The starting design was a 94-residue minibinder that laid its second and third helices against a loop-rich surface of a bacterial N-acetyltransferase domain-containing protein.

Target sequence: MVEISGNKVVLKKATDKDINELYFWKYEEKKQEAKKWNGPYIPEEKVTKEEYEKTWEEEIFPNIPASLVIKSEGKAIGYVGSYWVGRNTNWLETGIVIYDSDFWNGGYGSEAYKLWIDYLFTSTTVHRLGMSTWSGNVRMMKVAAKLGMKEEARIRDARIVNGEYFDAIKMGILKKEWVQKGFSIFSL

Starting sequence: MSEALRKIRDEFLKEIKKILKSDADNRDIGSAFLHAAVQAIMAVKDEEKKRKIASIKEDFYYKLPEKGGELSKKELKEMIKEHAEKIVKVIEEN

Computed backbone of the complex, before any changes:
Amino acid sequence: MVEISGNKVVLKKATDKDINELYFWKYEEKKQEAKKWNGPYIPEEKVTKEEYEKTWEEEIFPNIPASLVIKSEGKAIGYVGSYWVGRNTNWLETGIVIYDSDFWNGGYGSEAYKLWIDYLFTSTTVHRLGMSTWSGNVRMMKVAAKLGMKEEARIRDARIVNGEYFDAIKMGILKKEWVQKGFSIFSL
Amino acid sequence: MSEALRKIRDEFLKEIKKILKSDADNRDIGSAFLHAAVQAIMAVKDEEKKRKIASIKEDFYYKLPEKGGELSKKELKEMIKEHAEKIVKVIEEN
């Protein structure tokens, strides 16, 4: 069973309890502060709990889950995820959401994302990992850059957030670049 | 060899048997092997064993063809078998 421990967070396969906690954050929590940053230009349609539970069964490769829960201090605070942009060329993009704003500072997201990228590079045949964000999410761009991701595309004015135009941003990193940075928990 | 190491070896070999019988495409088979190796790395406690298994896993990864190169499924499974045998030897070392 997948479990990846860091200093501040653990990434693991979600339990039913974790899924219930994340469903509350995603669809029922009043403030929805995370949605202001994580794809605010994407309409969000509430799904049933049963439909949501099924998404946690998705695998990007056999036995490799598409998503893991981020746990800290016994709480499900968010998740890391992945999705195919182009399966035939091993083009995988990754994402992270921290719902609980108490955990937005202090390196929880950075550690979780680092662990996720390392897990994917070490456990699969992918040769690169990407991510998509928008020019207003400076925090996410900085986290990605610190991990060695490079801006690979900027599509000007491709997003509208709160009535203003922003750029669509793609960033990415190659496995050989990841290895050079020395971030792997499976060193050597 | 300890009971813990015997369990790790047996679980690893169980996964390798599944991989060698699989009809999945080469990317899925390759990733299944890498995943099995990572599970073994996480399970062993000895840091030297972790390093040796990781080295064998990375050797497998860098022997996979780049950019449209090809291994037949037979060649890939043969390479998996060879690397799996090396990993088993590391697990079994005193």

On binder helix 2, R27 and D28 met target R87, while L34 and V38 rested along target residues T122 to T125. On helix 3, K57, E58 and Y61 gathered around target K175. All structures were predicted, and every binding outcome was computed from their interfaces rather than measured.

## Design 1: D28N and Y61E

Binder D28 formed a salt bridge with target R87 and touched P62, while Y61 lay against target T125 and K175. With D28N and Y61E, the design scored far below the start. It could not be placed reliably on the target, leaving the two effects unresolved.

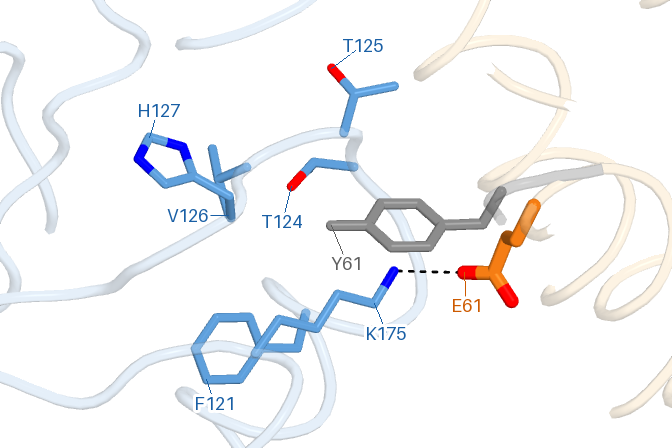
Y61E near target T125, H127 and K175, with the old side chain gray, the new one orange and target residues blue. The close-ups each come from a single predicted structure, whose polar contacts are dashed; the description keeps to bonds found in a majority of the models.

## Design 2: R27Q and P65R

Binder R27 hydrogen-bonded to the backbone of target R87, bringing two positive charges close; P65 had no stable contact. Together, R27Q and P65R were predicted to boost binding, and this became the working design. Q27 kept the backbone bond and added one to target N90, and R65 reached target H127, although binder H35 lost its bond to target Y119. Reduced repulsion and added packing may both have helped.

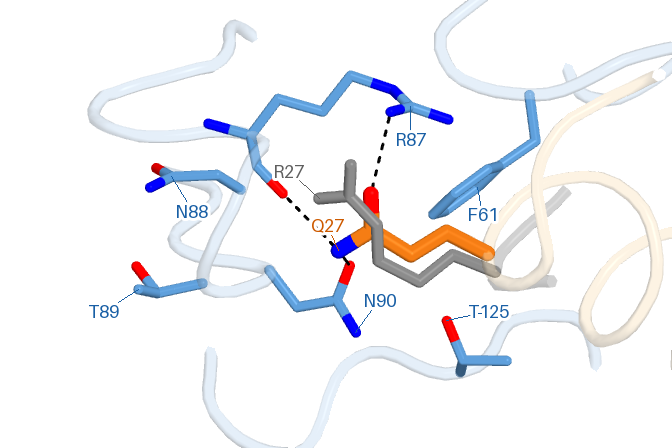
R27Q beside target R87, N88 and N90.

## Design 3: L34I

Binder L34 rested on target S123, T124 and T125. Predicted affinity increased with L34I, which was carried forward. I34 touched only S123 and T124, and binder S31 lost its hydrogen bonds to T125, but binder Y61 and L64 gained contacts with target H127 and T125, respectively. Branching nearer the backbone may have let helix 3 settle more snugly.

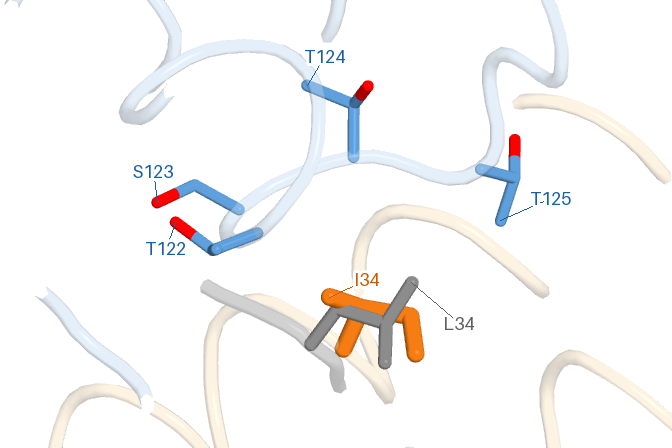
L34I against target S123, T124 and T125.

## Design 4: D28S and Q39L

D28S removed a charged partner of target R87, while Q39L changed a residue without lasting contacts. The pair was expected to reduce affinity sharply. Binder S28 offered R87 a hydrogen bond in place of the salt bridge, Q27 lost its bond to that residue's backbone, and L39 remained unengaged. Losing the charge was the likeliest cause.

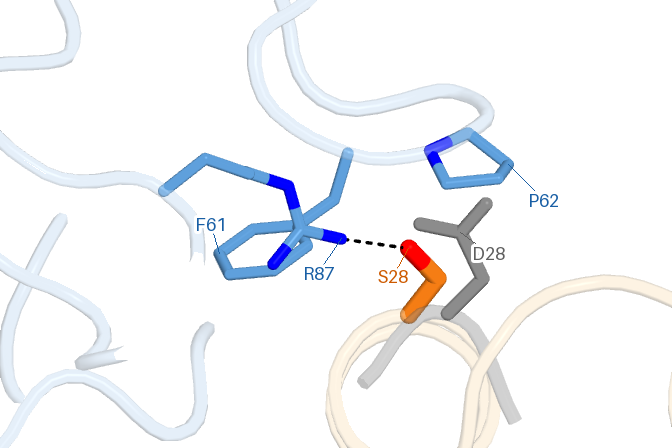
D28S with target F61, P62 and R87.

## Design 5: Y61K and R65H

Binder Y61 spanned target T125, H127 and K175, and R65 also touched H127. Combining Y61K with R65H gave a score far below the working design, and no dependable binding position emerged. Trading an aromatic ring for a positive charge near K175 may have been costly, though R65H could share the blame.

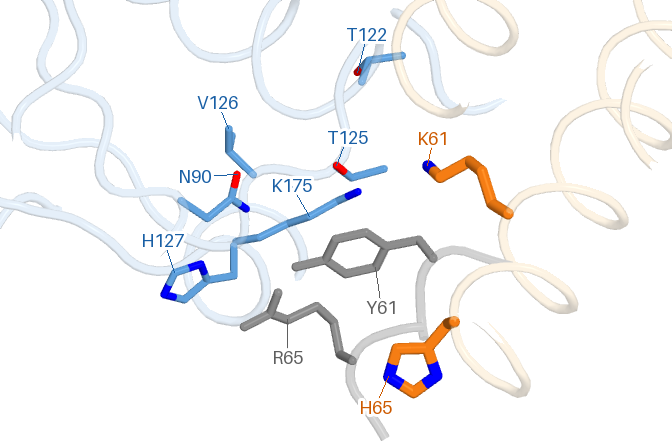
Y61K and R65H near target T125, H127 and K175.

## Design 6: K57A

Binder K57 hydrogen-bonded to the backbone of target T122, despite lying near the positive K175. K57A alone was predicted to diminish binding greatly. Alanine made no persistent contact, and the salt bridge from binder E58 to target K175 also disappeared. The lysine's anchoring role apparently outweighed any repulsion.

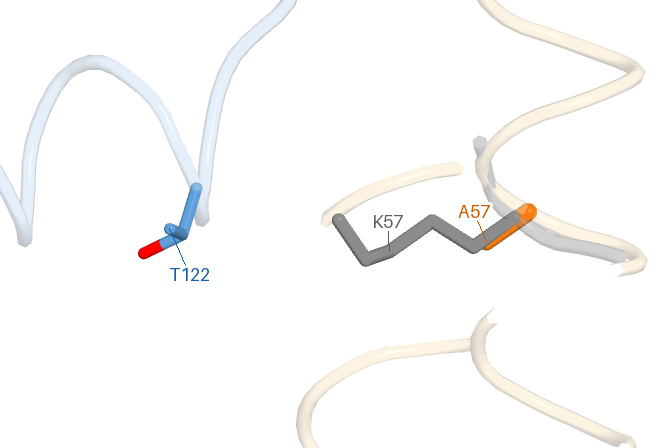
K57A beside target T122.

## Design 7: I34L and R65E

Binder I34 contacted target S123 and T124, and R65 leaned on target H127. Predicted affinity decreased steeply with I34L and R65E. Leucine regained target T125, but E65 made no lasting contact, and binder Y61 and L64 lost the packing gained in design 3. Both mutations may have loosened helix 3.

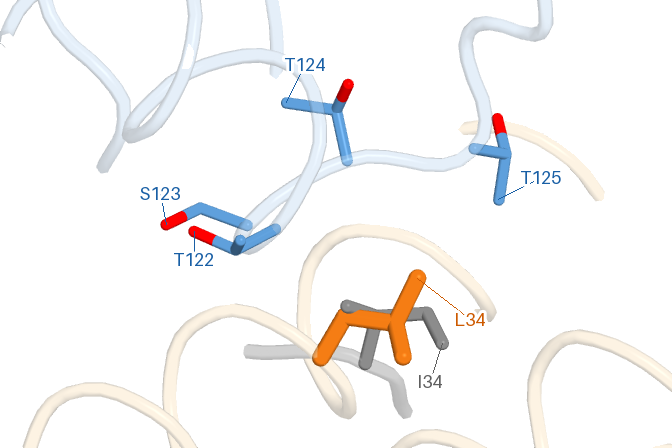
I34L alongside target T122 to T125.

## Design 8: A24Y and A32S

Neither binder A24, in the loop before helix 2, nor A32, within that helix, consistently reached the target. With A24Y and A32S, the design scored above the working design and replaced it. Y24 packed against target P62, S32 grazed the same proline, and binder Q27 gained contact with target N88. Aromatic rings pair well with proline, making tyrosine a plausible contributor, but neither mutation was tested alone.

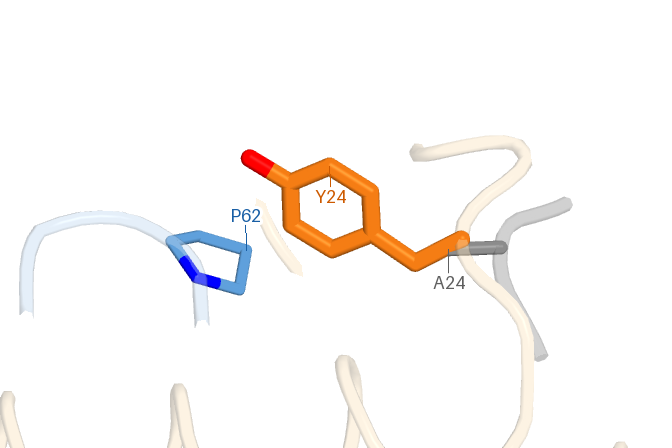
A24Y next to target P62.

## Design 9: D28T and E58D

Binder D28 and E58 formed salt bridges with target R87 and K175, respectively. D28T with E58D was expected to reduce affinity substantially. T28 still touched target P62 and hydrogen-bonded to R87, but both bridges vanished, as did the bond from binder K57 to target T122. Aspartate at 58 was probably too short despite its matching charge.

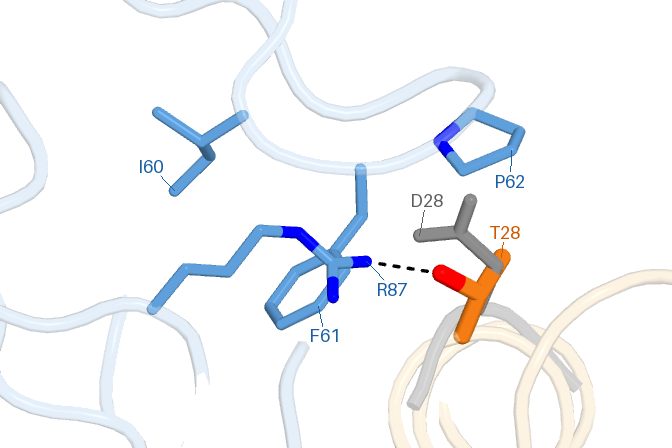
D28T near target F61, P62 and R87.

## Design 10: M42E and E58K

M42E altered a helix 2 residue by now without stable contacts, and E58K reversed the charge paired with target K175. The result scored far below the working design. Neither new side chain engaged the target, and binder Q27 lost a hydrogen bond to target R87. The missing salt bridge likely explained much of the drop.

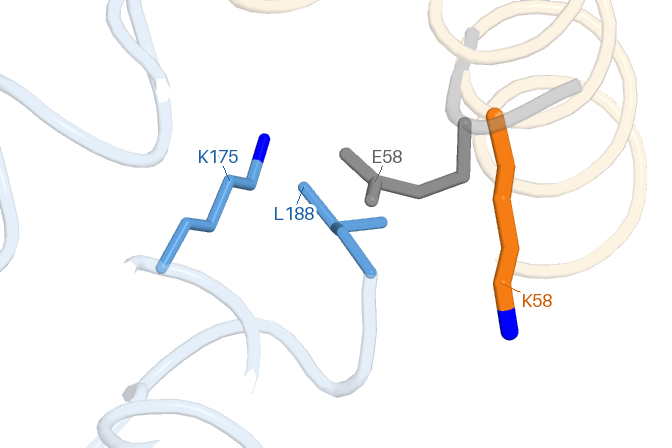
E58K with target K175 and L188.

## Design 11: M42V and E58L

M42V replaced the same unengaged methionine, while E58L made the partner of target K175 nonpolar. Predicted affinity decreased markedly. Binder V42 only brushed target F186, and L58 scarcely reached K175. Such light contacts apparently could not replace a charge pair.

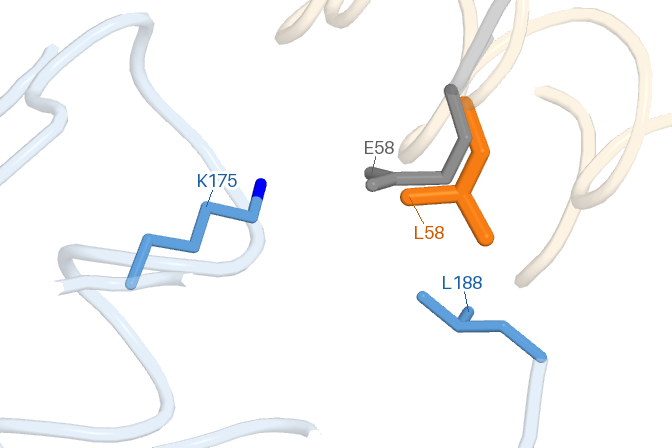
E58L near target K175 and L188.

## Design 12: I34L

I34L, this time alone, restored leucine where isoleucine touched target S123 and T124. It was predicted to diminish binding. L34 shifted to target T124 and T125, binder S31 recovered its hydrogen bonds to T125, and Q27 lost contact with target N88. As in design 3, side-chain fit seemed to matter more than those bonds.

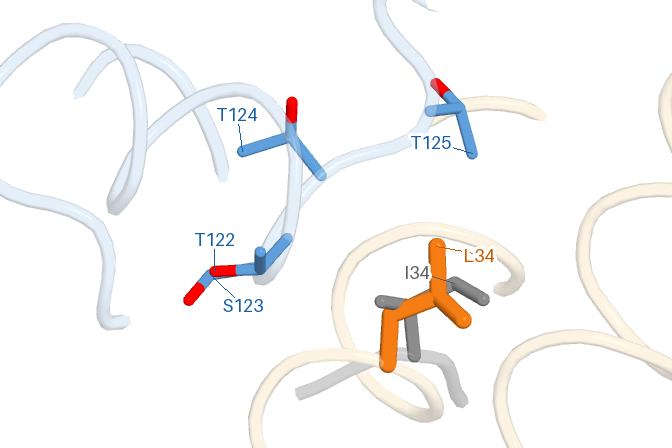
I34L beside target S123, T124 and T125.

## Design 13: Q27M and S32A

Binder Q27 hydrogen-bonded to target R87 and N90 and touched N88, while S32 skimmed target P62. With Q27M and S32A, the design scored below the working design. M27 lay against target F61, R87 and N90 without hydrogen bonds, and A32 fell out of contact. This polar loop probably suited an amide better, though the serine's loss may also have counted.

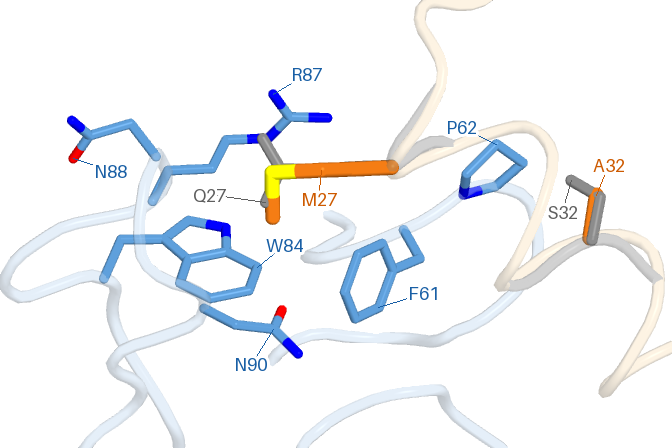
Q27M and S32A among target F61, P62, R87 and N90.

## Design 14: Q27D and E58W

Q27D shortened and charged the side chain bonded to target R87 and N90, and E58W put a bulky ring in place of the partner of target K175. A large decrease in predicted affinity followed. The modelled complex was too uncertain for contacts to explain it.

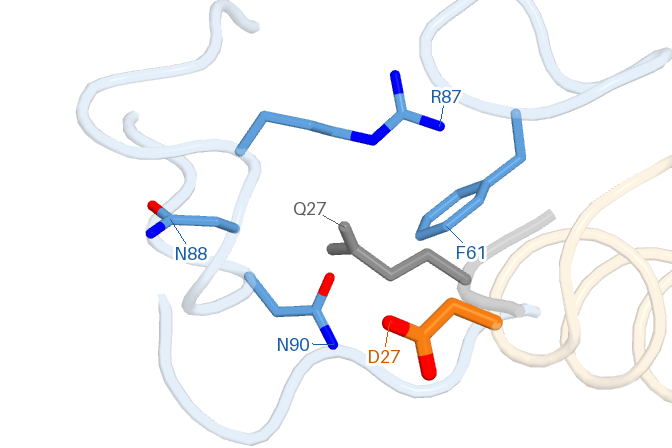
Q27D near target R87, N88 and N90.

## Design 15: N94K

N94K changed the binder's last residue, which had no regular contact with the target. Predicted affinity was essentially unchanged, and the mutation was not kept. Lysine likewise stayed clear of the interface, presumably leaving it undisturbed.

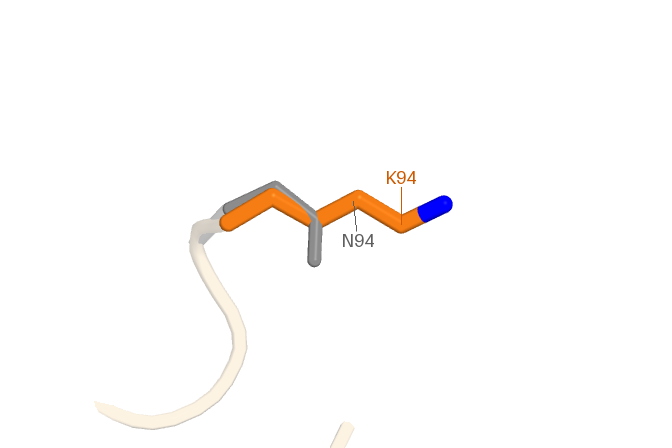
N94K, with no target residue close enough to be drawn.

## Design 16: D25V and E58D

In the working design, loop residue D25 formed a salt bridge with target R87, as E58 did with target K175. D25V and E58D together were predicted to diminish binding severely. Both bridges were lost, and new packing of binder V38 and I41 against target F186 apparently could not compensate.

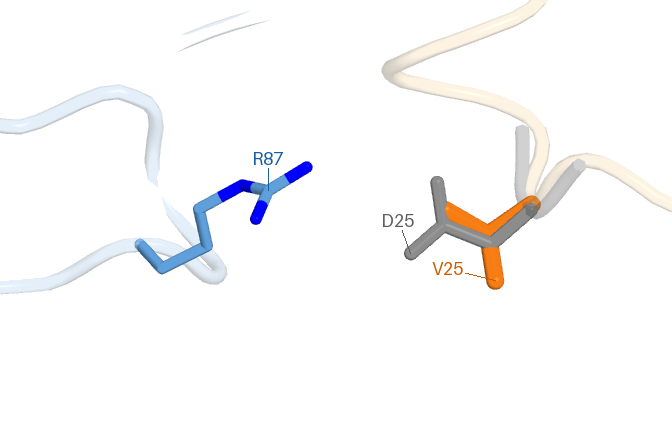
D25V beside target R87.

## What the target favored

Design 8 was the best overall. It carried A24Y, R27Q, A32S, L34I and P65R, scored far above the start, and had a confidently predicted interface.

Final sequence: MSEALRKIRDEFLKEIKKILKSDYDNQDIGSSFIHAAVQAIMAVKDEEKKRKIASIKEDFYYKLREKGGELSKKELKEMIKEHAEKIVKVIEEN

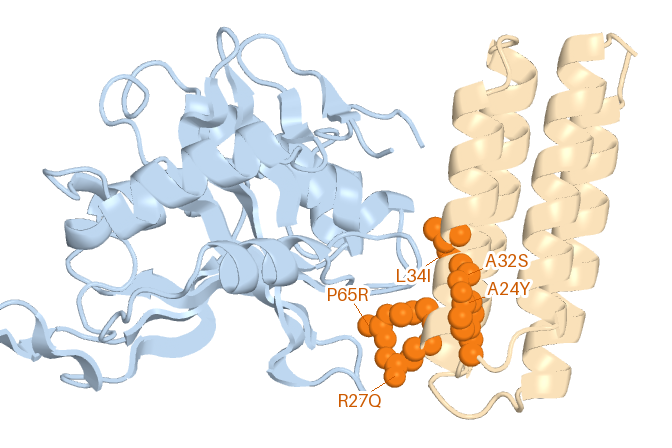
The final complex, with the target pale blue, the binder pale orange and side chains that differ from the start as orange spheres.

The predictions favored a binder that met two positive target residues with acids: D25 and D28 for R87, and the long side chain of E58 for K175. Beside these, they favored a neutral amide at binder position 27 for target R87 and N90, and lysine at 57 for the backbone of target T122.

For packing, isoleucine was preferred to leucine at 34, against target S123 and T124. The best model also placed binder Y61, L64 and R65 over target T125 and H127, and Y24 and S32 by target P62. Binder S31 and H35 covered target F61, N63 and I64, while V38, I41 and A54 surrounded target L188, though these five positions were never varied.

The predictions argued most directly against cutting K57 back to alanine. They also disfavored every design that removed an acid at 25 or 28, replaced E58 even with aspartate, or put a charge in place of the Y61 ring, although each of those changes came with a second mutation.